# Mutating a minibinder against a Fibrobacter GIY-YIG nuclease family protein

The target was a GIY-YIG nuclease family protein from Fibrobacter.

Target sequence: MPHFVYMLRCAGNRIYTGYAVDVEARFEQHKSGKGAKFTKAFPPECILRKFELESHGMALRLEARIKKLPRPQKELLASGDAELAKKLLEELADN

Starting binder: MKYKKLIKKLLKNKKFKKILKKKFKKIMKDYPTVDFDDAYSAIFAEALKIDRKLADALNKAYEQFIKEEGLKPSEDSYKKFLEELYKEL

Computed backbone of the complex, before any changes:
Amino acid sequence: MPHFVYMLRCAGNRIYTGYAVDVEARFEQHKSGKGAKFTKAFPPECILRKFELESHGMALRLEARIKKLPRPQKELLASGDAELAKKLLEELADN
Amino acid sequence: MKYKKLIKKLLKNKKFKKILKKKFKKIMKDYPTVDFDDAYSAIFAEALKIDRKLADALNKAYEQFIKEEGLKPSEDSYKKFLEELYKEL
């Protein structure tokens, strides 16, 4: 079973981070107004990035870590930056 | 049910139990319009702030719950798990 962390562009140029086993299905829930309080207030526009993790626990840890990033780092990560992504994944592997 | 024993063990942590009471107070205020994916993720993040073993134990209880109920990770299974967690609180 796949475990994804995903990042969405939302209304007002906002970024939403979440977990799902099926990101596209979860994105449709957000679009239909059945998602998070955040995405009801700021409707989703597109999927910016996905990360596949080997376990539910690892995915939840990455989600928590991304949510704490300063906005410039969230934007960099969401844009596809490989170095920041590698750094975050290495932090999870190290503890 | 194995998951109930795991939940009871989690709730022996008084710091976590106090955090859960605060989180559930807000969840119940917004019920049923709560996004349960976000609610579970937020509770997991709070457990992680306390220590990683507690966060792992929380997720083990959830994984055992969905295994026993024949469910997958989803908003519905998070909702049902959080309802069980609340009942023991």

All structures here were computer models, and their binding effects were predicted rather than measured.

## Target Tyr16 and the N-terminus

The first design, p.Asp38Glu, lengthened a helix 3 residue that hydrogen-bonded to and lay against target Tyr16, near target Glu63. Think of it as neutral for predicted binding. Its pose was uncertain, and the starting binder remained the template.

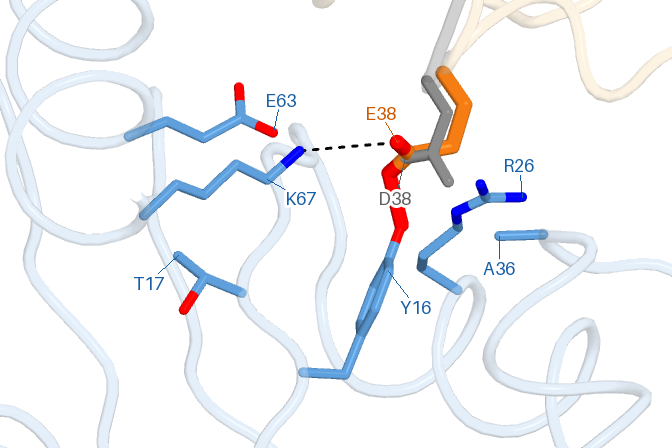
Binder p.Asp38Glu near target Tyr16, Arg26 and Glu63, with the old side chain gray, the new one orange and target residues blue. Dashes in these pictures mark polar contacts in a single prediction; the discussion ignores those that don't recur across predictions.

Next came p.Ala55Ser + p.Pro73Tyr + p.Glu75Asp. Ala55 had no stable contact, loop residue Pro73 rested on target Met1, Tyr19 and Val21, and Glu75 grazed target Arg26 and Lys34. Predicted binding improved greatly, and this became the template. Tyr73 reached target Met1, His3, Val21 and His56, while binder Lys72 left Met1. Ser55 and Asp75 made no lasting contacts, so the broad aromatic ring was a plausible contributor, though it was never tested alone.

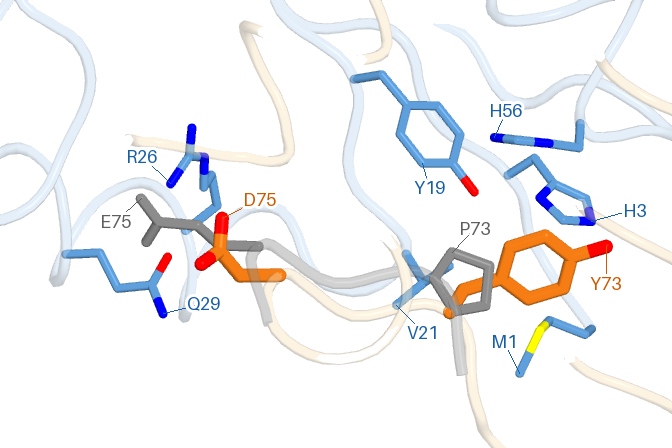
Binder p.Pro73Tyr and p.Glu75Asp with target Met1, His3, Val21, Arg26 and His56.

## Around target Arg26 and Leu60

In p.Asp35Glu + p.Tyr62Ser + p.Tyr78Ser, loop residue Asp35 had formed a salt bridge with target Arg26, nestled against Gly35 and Ala36, and hydrogen-bonded to the Ala36 backbone. Both tyrosines had touched target His56, Tyr78 with a hydrogen bond. Modelled affinity fell steeply. No reliable pose emerged, and either the longer acid or the missing rings could have been responsible.

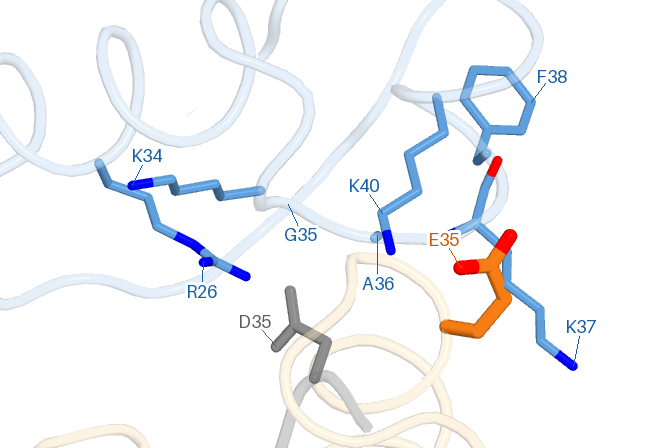
Binder p.Asp35Glu, laid onto the template's pose, near target Arg26, Gly35 and Ala36.

On its own, p.Asp35Ser replaced that same partner of target Arg26 and Ala36. Think of it as a major downgrade to predicted binding. The pose was unresolved, but serine cannot form a salt bridge, which suggested that the carboxylate mattered.

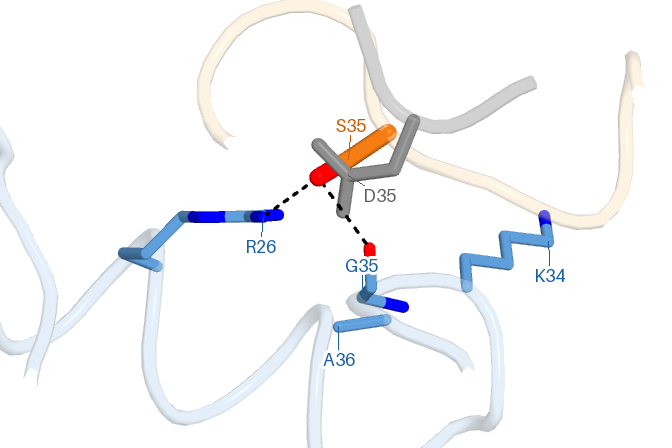
Binder p.Asp35Ser beside target Arg26, Gly35 and Ala36.

With p.Tyr40Val, helix 3 exchanged a ring that lay across target His56 and Leu60. Expected binding was sharply reduced. The model found no dependable arrangement; valine was probably too short to cover that surface.

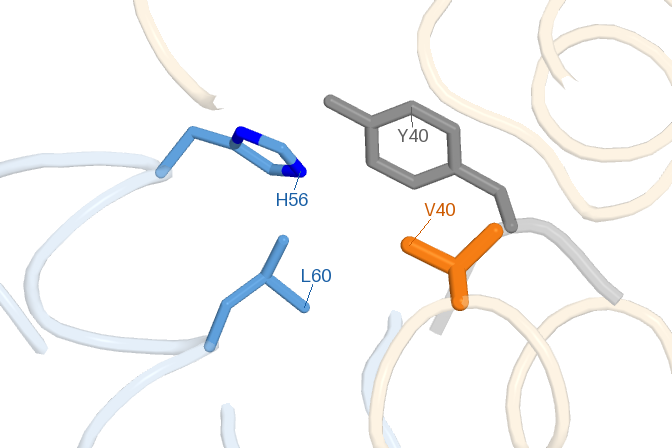
Binder p.Tyr40Val facing target His56 and Leu60.

The mutation p.Asp37His changed a helix 3 acid that leaned on target Arg26 and formed a salt bridge with it. Predicted affinity rose substantially, making this the template. His37 packed against both Arg26 and target Tyr19. Its ring may have offered more useful surface than the acid did, with binder Asp35 already available to pair with the arginine.

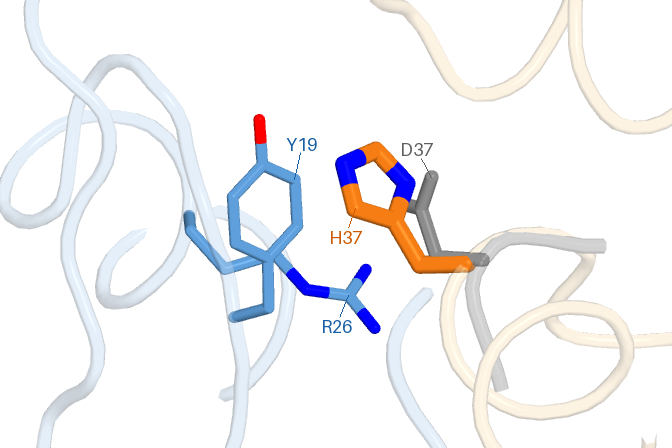
Binder p.Asp37His with target Tyr19 and Arg26.

## Target Arg61 and the Gly35 loop

The design p.Phe44Arg + p.Tyr62Phe + p.Glu63Asp altered Phe44, which sat on target Leu60 and Arg61, along with Tyr62, which touched target His56, and binder Glu63, which only brushed it. The prediction was a severe downgrade. No convincing pose formed. A positive charge beside Arg61 was a reasonable suspect, but the mutations were not separated.

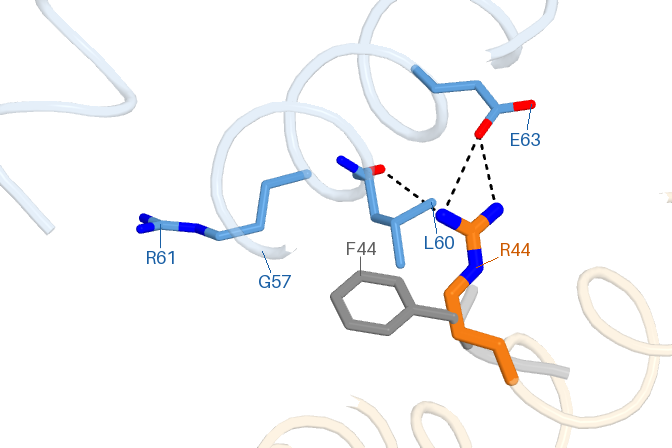
Binder p.Phe44Arg near target Gly57, Leu60 and Arg61.

Further along helix 3, p.Leu48Arg replaced a leucine resting on target Arg61. Binding in the model was greatly reduced. Arg48 still touched Arg61, but brought like charges together. Binder Asp56 gained a salt bridge to Arg61, while binder Arg52 lost contact with it and binder Asp38 lost a bridge the template had made to target Arg26. Repulsion probably unsettled the interface.

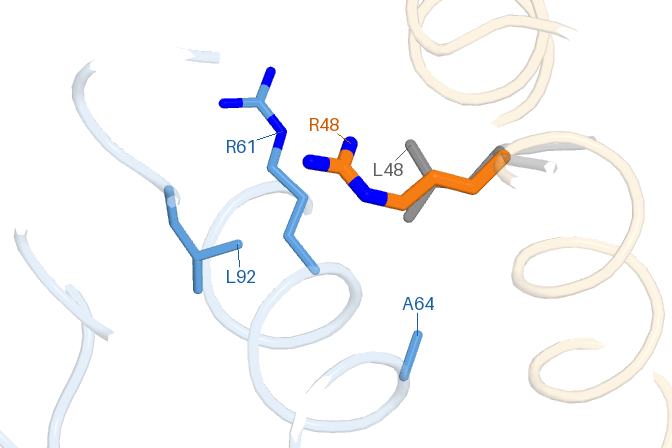
Binder p.Leu48Arg beside target Arg61 and Ala64.

The mutation p.Asp35Met returned to the acid linking target Arg26 and the Ala36 backbone. Computed affinity fell. Methionine kept the packing on target Gly35 and Ala36 but made neither polar bond. Binder Leu48 also left target Arg61, and binder Lys49 approached the like-charged target Lys68. The retained packing may explain why methionine cost less than serine.

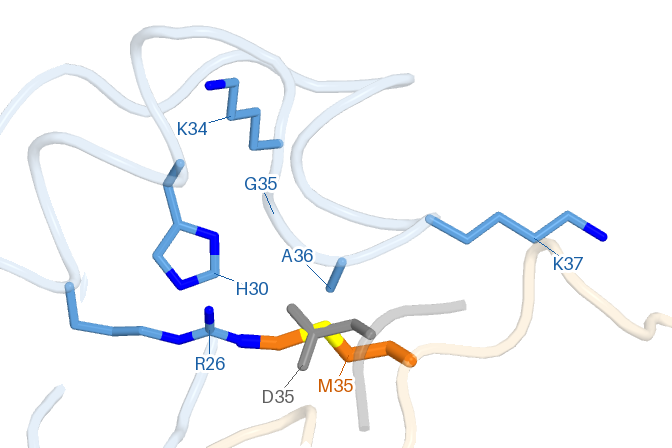
Binder p.Asp35Met with target Arg26, Gly35 and Ala36.

## Target His56 and the neighboring charges

In p.Asp30Glu + p.Arg52Ile + p.Tyr78Trp, Asp30 had paired with target Lys37, Arg52 had touched target Arg61 and hydrogen-bonded to the target's Asn95 backbone, and Tyr78 had bonded to target His56. Think of the set as a predicted downgrade. Glu30 kept its salt bridge, Ile52 only skimmed Arg61, and Trp78 packed on target Tyr19 and His56 without a hydrogen bond. Contacts with target Arg26 and Gly35 also thinned. The lost polar bonds may have outweighed the larger ring.

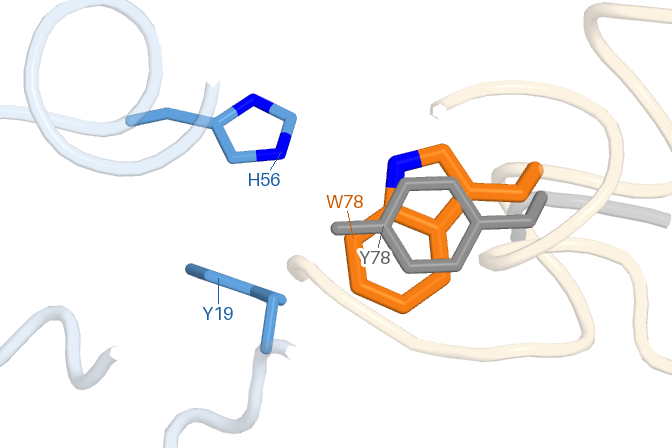
Binder p.Tyr78Trp against target Tyr19 and His56.

Then came p.Lys49Thr + p.Tyr62Arg + p.Tyr73Lys. Lys49 had no regular partner, Tyr62 lay on target His56, and Tyr73 spanned target Met1, His3, Val21 and His56. Predicted binding dropped heavily. No trustworthy pose remained, perhaps because flexible, positive side chains were poor substitutes for the rings.

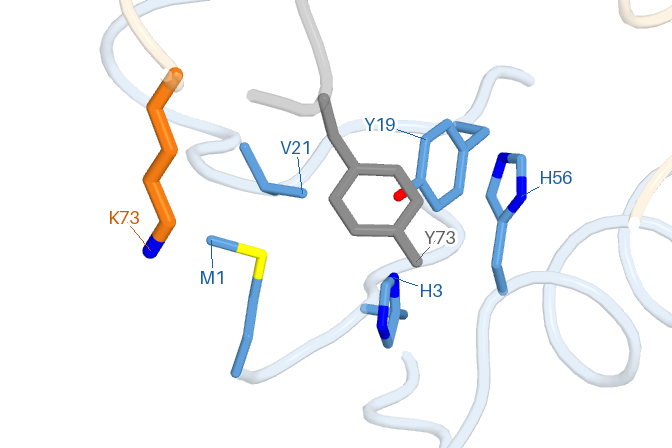
Binder p.Tyr73Lys, laid onto the template's pose, near target Met1, His3, Val21 and His56.

The mutation p.Glu63Gln neutralized a binder helix 4 residue that scarcely reached target His56. Modelled affinity fell a long way. Gln63 had no consistent partner, and the contacts did not explain the loss.

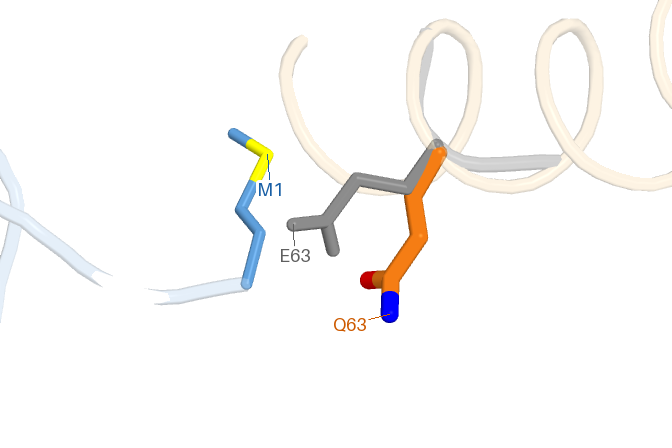
Binder p.Glu63Gln and target Met1, with the old binder laid onto the new pose.

With p.Asp38Leu, a hydrophobic residue replaced the acid bonded to target Tyr16 and Arg26, near target Glu63. The model made this a large downgrade. Leu38 only grazed target Tyr16, Ala36 and Lys67. Since glutamate had been tolerated earlier, the position likely needed a polar group, even with another acid nearby.

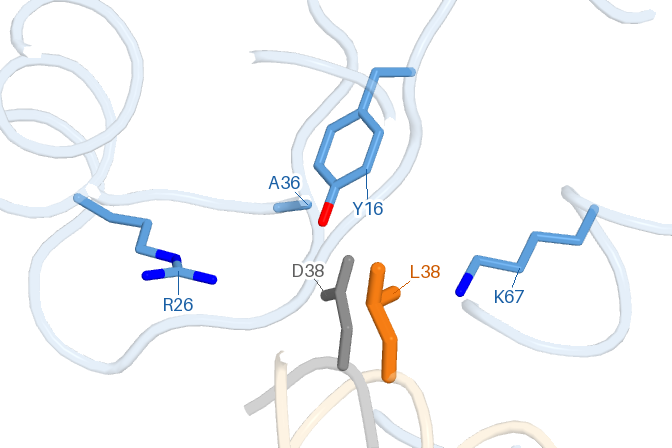
Binder p.Asp38Leu among target Tyr16, Arg26, Ala36 and Lys67.

The design p.Leu48Ser + p.Lys49Glu + p.Tyr78Leu changed the leucine on target Arg61, the unpartnered lysine, and the tyrosine bonded to target His56. Expected binding was reduced. Glu49 gained a salt bridge with target Lys68, but Ser48 and Leu78 made no stable contacts, and binder His37 shifted from target Arg26 to target Glu63. The new bridge apparently could not offset the lost packing.

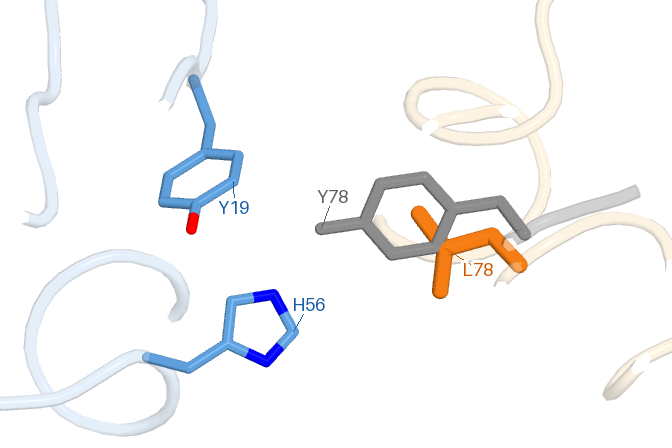
Binder p.Tyr78Leu near target Tyr19 and His56.

## The target helix from His56 to Arg61

In helix 4, p.Asn59Asp replaced an amide that hydrogen-bonded to target His56. Predicted affinity rose, and this became the template. Asp59 kept that bond and added one to the backbone of target Gly57, although binder Asp38 lost its bridge to target Arg26. A carboxylate probably suited the exposed backbone NH groups near the start of this target helix.

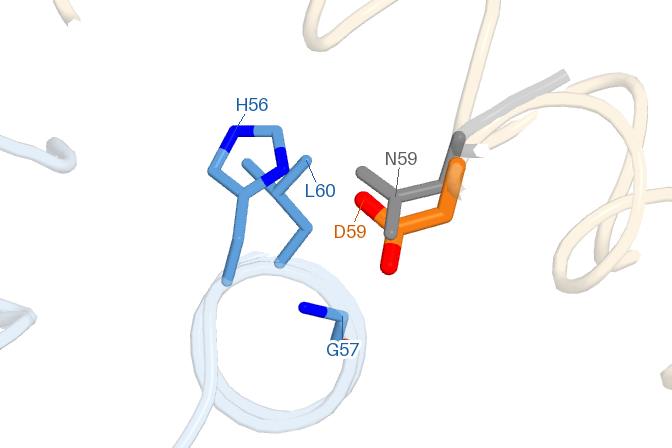
Binder p.Asn59Asp with target His56, Gly57 and Leu60.

The mutation p.Phe44Tyr added a hydroxyl to the ring lying on target Leu60 and Arg61. Think of it as a downgrade to predicted binding. Tyr44 kept that packing and hydrogen-bonded to the target's Gly57 backbone, so the contacts alone did not explain the decline. The hydroxyl may have been costly to bury.

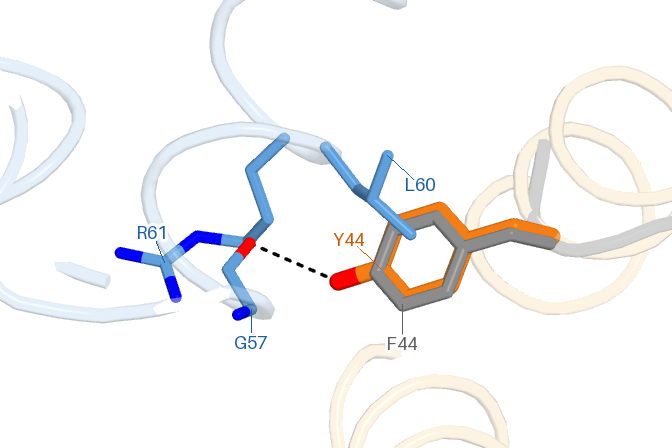
Binder p.Phe44Tyr beside target Gly57, Leu60 and Arg61.

With p.Tyr40Gln, an amide replaced the ring covering target His56 and Leu60. Computed binding was much reduced. Gln40 left Leu60 and hardly touched His56, and binder Asp30 lost its bridge to target Lys37. Together with valine, this suggested a need for a broad ring here.

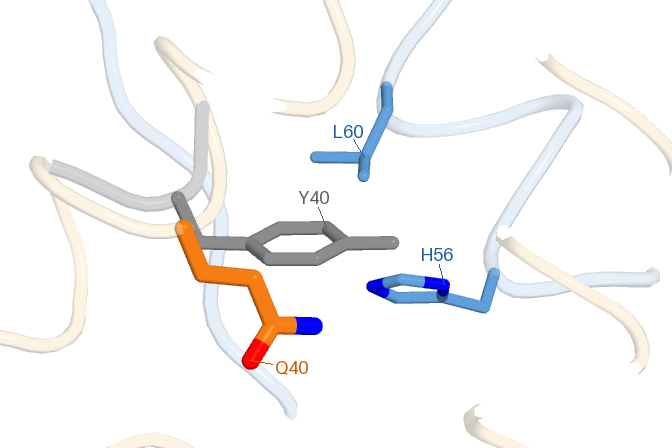
Binder p.Tyr40Gln facing target His56 and Leu60.

## The whole interface

The best design carried p.Asp37His + p.Ala55Ser + p.Asn59Asp + p.Pro73Tyr + p.Glu75Asp. It had a confidently modelled interface and was predicted to bind far better than the starting binder.

Final binder: MKYKKLIKKLLKNKKFKKILKKKFKKIMKDYPTVDFHDAYSAIFAEALKIDRKLSDALDKAYEQFIKEEGLKYSDDSYKKFLEELYKEL

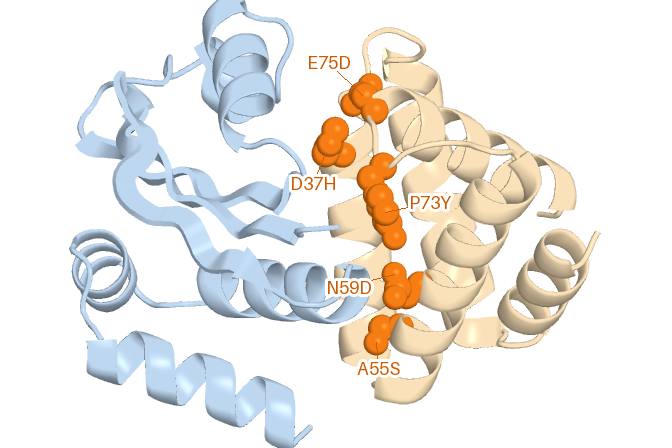
The final complex, with the target pale blue, the binder pale orange and side chains that differ from the start as orange spheres.

The predictions favored aromatic and hydrophobic cover along the target helix: binder Tyr40 over His56 and Leu60, Phe44 over Leu60 and Arg61, and Leu48 on Arg61. Binder Tyr62, Tyr73 and Tyr78 also surrounded target His56, with Tyr73 reaching the target's N-terminus, though these were only changed in combinations.

They also favored well-placed polar groups: binder Asp35 for target Arg26 and the Ala36 backbone, an acid at binder position 38 for target Tyr16, and binder Asp59 for target His56 and Gly57. At binder position 37, between target Tyr19 and Arg26, histidine was preferred to aspartate.

The models argued against removing the acids at binder positions 35, 38 and 63, replacing the ring at 40, adding a hydroxyl at 44, or placing a positive charge at 48 beside target Arg61.